# Swapping nanobody residues against MerP

The nanobody covers an acidic surface of helix and strand, dotted with alanines and other nonpolar side chains. This surface belongs to MerP, the binding protein of a MerTP family mercury permease from Actinomycetota.

Target: MSEFTADGTDRTTTLKISGLTCEHCVAHVTEELEALPGVKNVSVILNKGGQSVATVVSDVVVDDAALAAAVDEAGDYVLDAVERDAV

Starting nanobody: EVQLVESGGGLVQPGGSLTLSCAASGFTFSLARMAWYRQAPGKKRELVAGISSRGRTDYMDSVKGRFTISRDNAKNSVYLQMNSLRAEDTAVYYCATRVLVPSGYIRRLEELWGQGTLVTVSS

Co-folded model of the target and the binder:
Amino acid sequence: MSEFTADGTDRTTTLKISGLTCEHCVAHVTEELEALPGVKNVSVILNKGGQSVATVVSDVVVDDAALAAAVDEAGDYVLDAVERDAV
Amino acid sequence: EVQLVESGGGLVQPGGSLTLSCAASGFTFSLARMAWYRQAPGKKRELVAGISSRGRTDYMDSVKGRFTISRDNAKNSVYLQMNSLRAEDTAVYYCATRVLVPSGYIRRLEELWGQGTLVTVSS
Repeated sequence: MSEFTADGTDRTTTLKISGLTCEHCVAHVTEELEALPGVKNVSVILNKGGQSVATVVSDVVVDDAALAAAVDEAGDYVLDAVERDAV
Repeated sequence: EVQLVESGGGLVQPGGSLTLSCAASGFTFSLARMAWYRQAPGKKRELVAGISSRGRTDYMDSVKGRFTISRDNAKNSVYLQMNSLRAEDTAVYYCATRVLVPSGYIRRLEELWGQGTLVTVSS
């Protein structure tokens, strides 16, 4: 059962991800992140050779461990950083 | 606090087998990627094998077919079965995980390591 903030406002979480090289990589990461409870939208900007940026919109707080697990499951990628509730 | 404690290292003849174990605590083990690294004297630490939370595995080329990584989420443990050992497998083997830690407004990746266990393969 997901934890819910109850304010009804979507939350935006930004992920920095290393190791993405192609659109198949992006598709795998997107699929795994979209499968997380409460996730409404995932958008990935691919940056070959650097940190790609995934934007995750959700109606609940998604745990760091769950985000990392989704990225790890998608392939040989590394979740380098998480920024919650863009300031 | 995160703890990773390796065991099972020792002296073995070429062609022999060893099983390394790593007991983990202080984090959500069932969601964490676990890995084994090794470091031989005078060399950089290198990734040997990794396993995702759902059991997807990866191996360095030189150990593929000889080593098997596995996990037991009920015991918070990860294992490395090493078969057909060779002299070049001699190294200190480390259990490792990655966690996101607070750094101001963001969370940044930190790699955490155990103390290591020595494997010596000698004829």

Every structure and effect here comes from a computed prediction of the interface, not from measurement. Residues are numbered sequentially, without an antibody numbering scheme. Each trial builds on the current lead, initially the starting nanobody.

## R98M and L100F

If the binder carried R98M and L100F, would predicted binding get stronger?

Prediction: No, it would weaken instead. In CDR3, Met98 loses arginine's glancing contact with target Val78. Phe100 keeps target Asp64 and Val82 as partners but trades Leu79 for Ala68. The loss could stem from either swap, and comes despite new salt bridges from binder Arg33 and Arg56 to target Asp72.

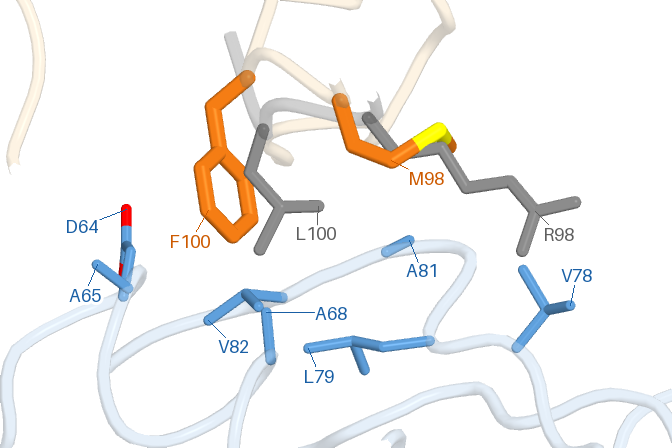
R98M and L100F near target Asp64, Ala68, Val78, Leu79 and Val82, with old side chains gray, new ones orange and target residues blue. These views use one predicted model apiece and draw its polar contacts as dashes; some don't hold up in repeat predictions, and the text doesn't count them.

## R54H

Compared with the current lead, does R54H improve modelled binding?

Prediction: No, binding declines sharply. Arg54 in CDR2 forms salt bridges with target Glu32 and Glu73. The variant cannot be placed reliably, perhaps because the shorter, mostly neutral histidine cannot bridge those acids.

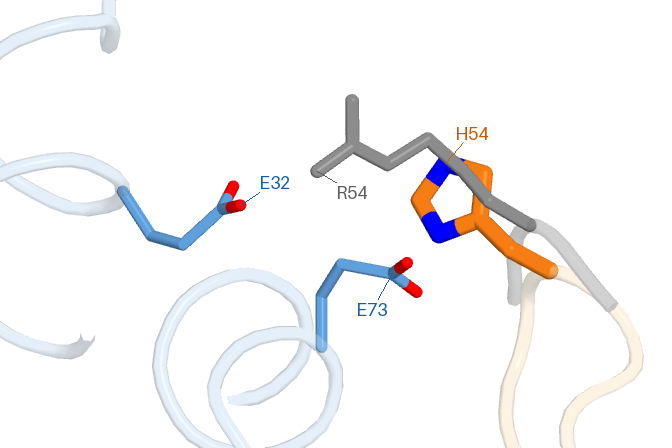
R54H beside target Glu32 and Glu73.

## L31Q and I106L

Are L31Q and I106L a help, a hindrance or neither for predicted binding?

Prediction: A hindrance. Leu31 in CDR1 rests on target Ala65 and Ala69, whereas polar glutamine finds no lasting partner. In CDR3, residue 106 moves from target Glu83 to Asp64. The whole binder also sits differently, so neither swap can be singled out.

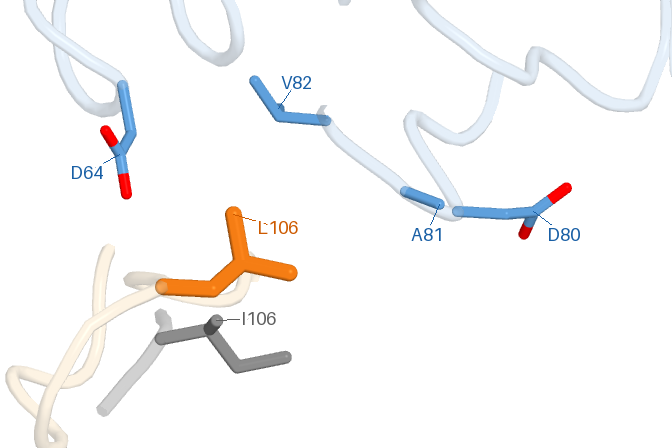
I106L near target Asp64 and Val82, with the old binder laid onto the new pose.

## R56Q

Would R56Q strengthen computed binding?

Prediction: No, it would weaken greatly. Arg56 in CDR2 pairs with target Asp76 and hydrogen-bonds to the backbone of target Asp72 and Gly75. Glutamine has less reach and no charge, which may be why no convincing complex emerges.

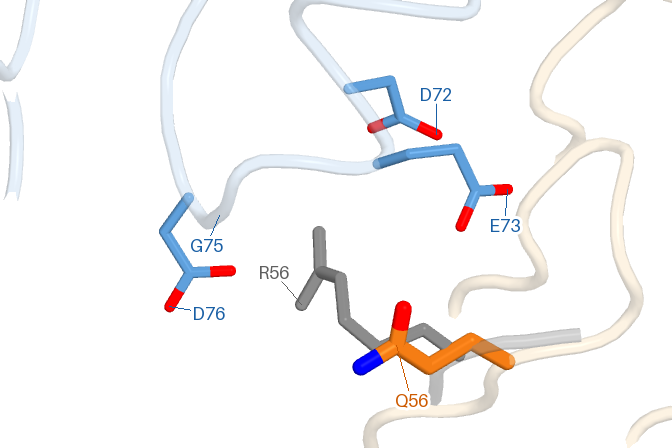
R56Q beside target Asp72, Gly75 and Asp76.

## R107Y and L109P

Does the version with R107Y and L109P improve on the current lead's predicted binding?

Prediction: No, binding declines. In CDR3, Tyr107 keeps the backbone hydrogen bond with target Val82 but loses the salt bridge to Asp64. Binder Pro109, lacking an amide hydrogen, loses the backbone bond with target Asp80. Either loss could matter. Elsewhere, binder Arg54 loses its bridge to target Glu73, while binder Arg33 and Arg56 gain bridges to target Asp72.

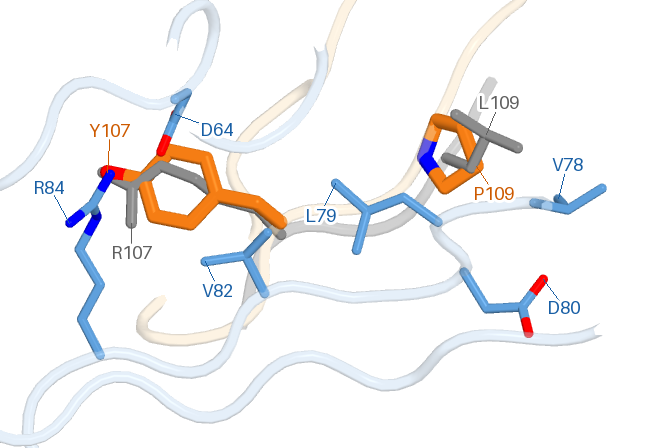
R107Y and L109P along target Asp64, Asp80, Val82 and Arg84.

## L100E

What is the verdict on L100E for modelled binding: help, hindrance or neither?

Prediction: A major hindrance. Binder Leu100 nestles against target Asp64, Leu79 and Val82. Glutamate would put a negative charge beside an acid and nonpolar side chains, a likely reason the variant has no dependable placement.

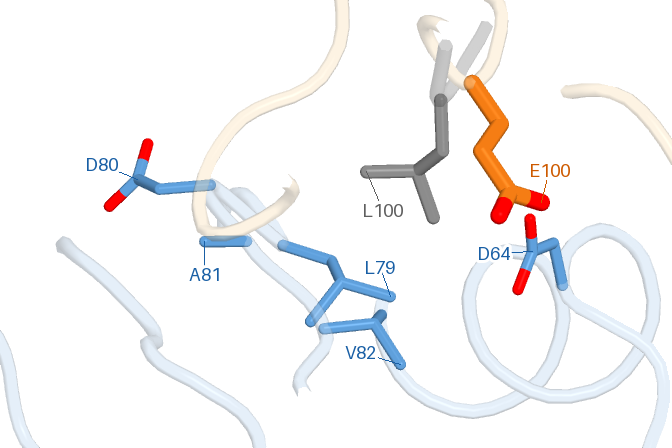
L100E laid onto the earlier design's pose, near target Asp64, Leu79 and Val82.

## L31F

If the binder carried L31F, would it be expected to bind more strongly?

Prediction: No, much more weakly. Binder Leu31 lies against the target helix at Ala65 and Ala69. A larger, rigid ring may fit poorly there, though the variant's position is too uncertain to tell.

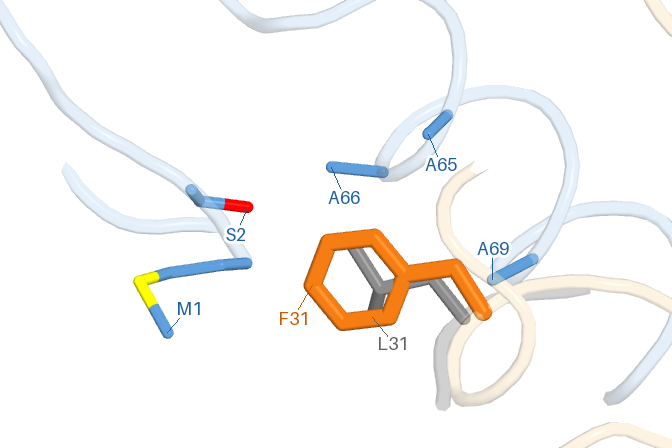
L31F near target Ala65, Ala66 and Ala69.

## S53R

Against the current lead, does S53R improve computed binding?

Prediction: No, binding falls steeply. Ser53 in CDR2 only brushes target Ala69 and Glu73, and with arginine no trustworthy pose appears. Positive charge may be of little use at a position with little room.

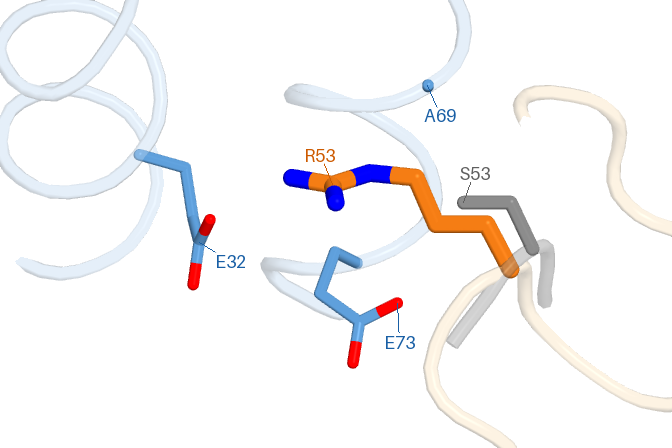
S53R near target Glu32, Ala69 and Glu73.

## R107H

Is R107H a help, a hindrance or neither for predicted binding?

Prediction: A help, and it joins the current lead. Binder Arg107 forms a salt bridge with target Asp64 but sits near the target's positive Arg84. Histidine hydrogen-bonds to target Asp64 and keeps the backbone bond with Val82, so it plausibly eases repulsion while holding both partners.

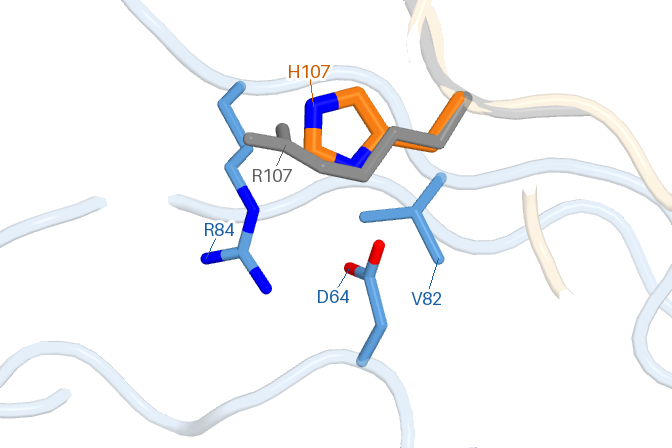
R107H among target Asp64, Val82 and Arg84.

## Y105G

Would Y105G make modelled binding stronger?

Prediction: Yes, it would, and the swap is carried forward. Tyr105 in CDR3 makes a backbone hydrogen bond with target Arg84, whereas glycine merely grazes target Glu83. These contacts do not explain the gain, although glycine's flexibility might let the loop settle more easily.

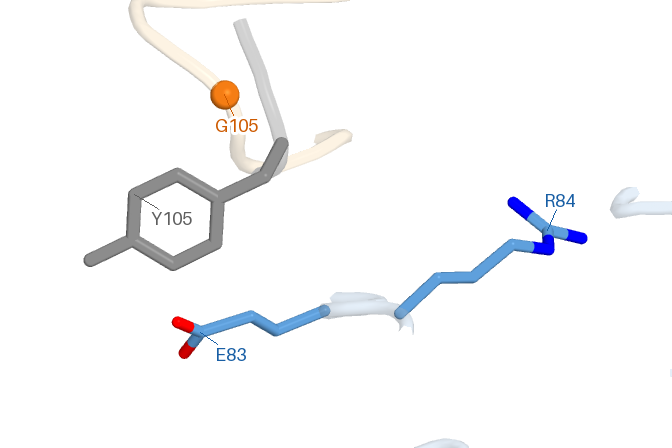
Y105G beside target Glu83 and Arg84.

## R33K and H107S

Do R33K and H107S improve predicted binding over the current lead?

Prediction: No, binding is on a par, so the current lead stays. Lys33 in CDR1 leans on target Asp72 as arginine does. Binder Ser107 keeps the hydrogen bonds to target Asp64 and Val82 but gives up packing, while binder Gly105 gains a backbone bond with target Arg84. The swaps may each be neutral or may offset one another.

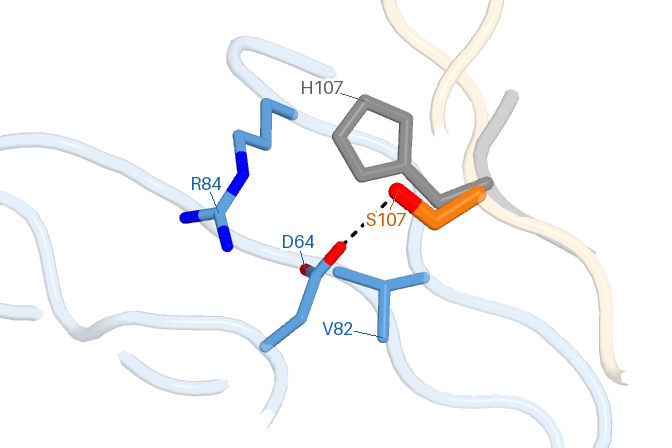
H107S among target Asp64, Val82 and Arg84.

## L31V and H107W

Do L31V and H107W help computed binding, hinder it or do neither?

Prediction: They hinder it severely. In the current lead, Leu31 covers target Ala65 and Ala69, and His107 bonds to target Asp64. The variant has no credible docking position. Valine may be too short, tryptophan too bulky, or both.

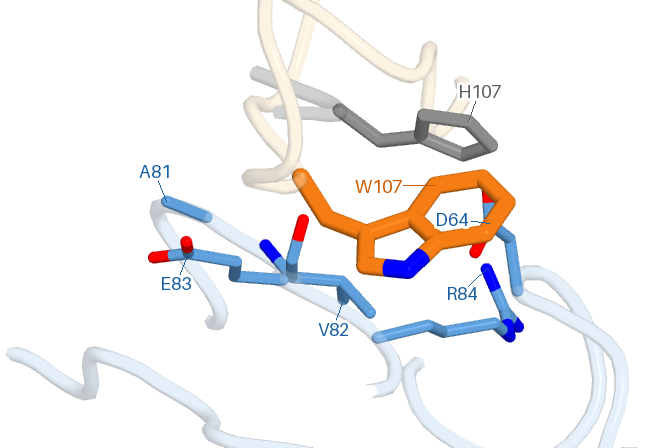
H107W laid onto the earlier design's pose, near target Asp64, Val82 and Arg84.

## S53Y

If the binder carried S53Y, would predicted binding get stronger?

Prediction: No, it would weaken. Binder Tyr53 presses against target Ala69, where serine only skims Ala69 and Glu73. The added packing does not explain the loss, but together with S53R the result suggests this position prefers a small residue.

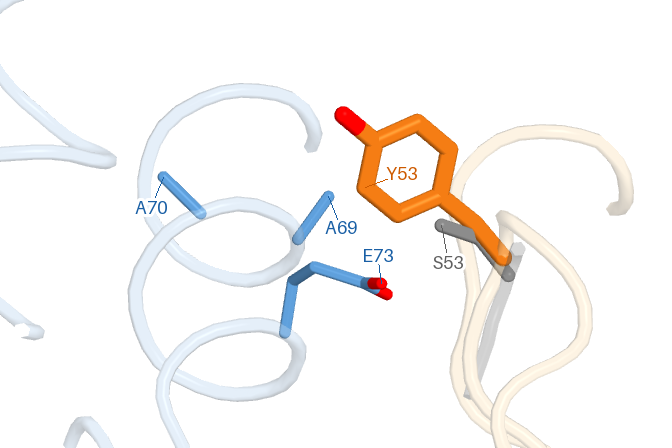
S53Y near target Ala69, Ala70 and Glu73.

## R54Y and G105R

Is modelled binding better with R54Y and G105R than in the current lead?

Prediction: No, it declines. Binder Tyr54 still rests on target Glu73 but forfeits the salt bridges to it and Glu32. Binder Arg105 makes only light contact with target Val82 through Asp85. The binder also loses Ser52's hydrogen bond and Arg98's packing, while its Ser53 gains a backbone hydrogen bond to target Asp72. The missing bridges are a plausible cause, given R54H, but neither swap is tested alone.

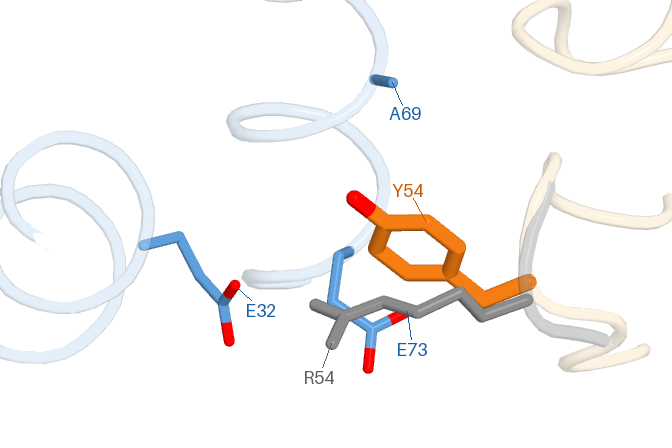
R54Y near target Glu32, Ala69 and Glu73.

## S52T and G55R

What is the verdict on S52T and G55R for predicted binding: help, hindrance or neither?

Prediction: A help, and both enter the current lead. In CDR2, Thr52 keeps serine's hydrogen bond to target Glu73 and adds packing against Asp72 and Glu73. Binder Ser53 gains a backbone hydrogen bond to target Glu73. Threonine's extra methyl may improve the fit, but binder Arg55, despite having no persistent contact, could contribute through charge or loop shape.

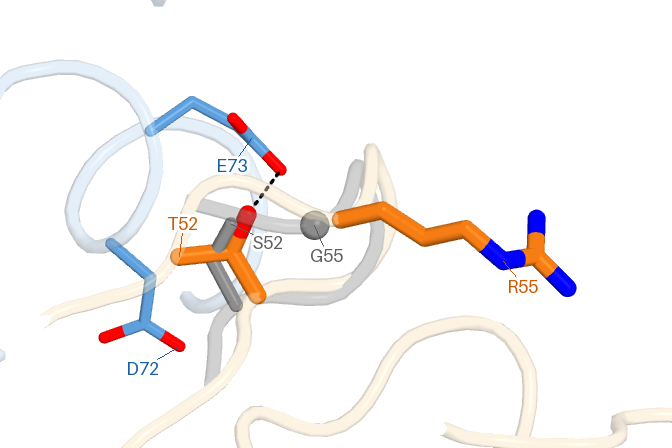
S52T and G55R near target Asp72 and Glu73.

## T52N

Would T52N strengthen computed binding?

Prediction: No, it would weaken drastically. Binder Asn52 still hydrogen-bonds to target Glu73 but loses threonine's packing. The backbone bonds from binder Ser53 and Arg54 to target Glu73 vanish, as does binder Arg98's packing against target Val78. A compact hydroxyl side chain seems to seat this loop better.

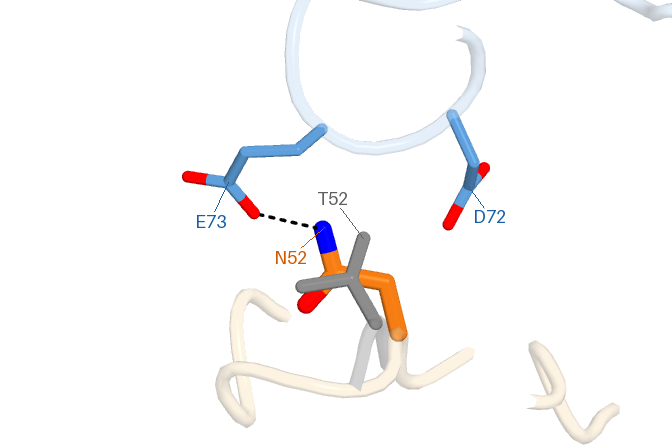
T52N beside target Asp72 and Glu73.

## R107H, Y105G, S52T and G55R together

The best design overall carries these four swaps. Its predicted binding is far better than the starting nanobody's, and its interface is modelled with confidence.

Final nanobody: EVQLVESGGGLVQPGGSLTLSCAASGFTFSLARMAWYRQAPGKKRELVAGITSRRRTDYMDSVKGRFTISRDNAKNSVYLQMNSLRAEDTAVYYCATRVLVPSGGIHRLEELWGQGTLVTVSS

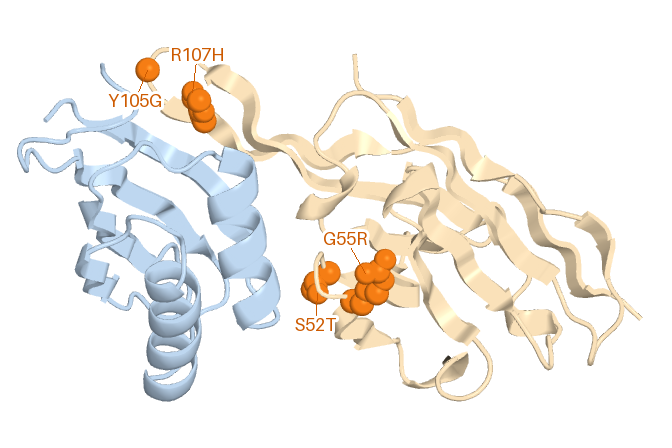
The whole final complex, with the target pale blue, the binder pale orange and side chains that differ from the start as orange spheres.

## What does this target want from a binder?

Along the target's acidic helical surface, the predictions favor a closely fitted, positively charged CDR2: Thr52 against target Asp72 and Glu73, a small Ser53, and Arg54 bridging target Glu32 and Glu73. They also favor keeping binder Arg56, although its starting contacts are not evident in the final complex. In CDR1, leucine at 31 suits target Ala65 and Ala69.

In CDR3, they favor nonpolar Leu100 against target Leu79, glycine at 105, and a modest, uncharged hydrogen-bonding side chain at 107 facing target Asp64. Backbone bonds from binder His107 and Leu109 hold the target strand at Val82 and Asp80.

The predictions argue against bulk at binder position 53, phenylalanine at 31, asparagine at 52, an acid at 100, and removing the charge at 54 or 56. Proline at 109 and tyrosine or tryptophan at 107 are also suspect, though they appear only in paired swaps.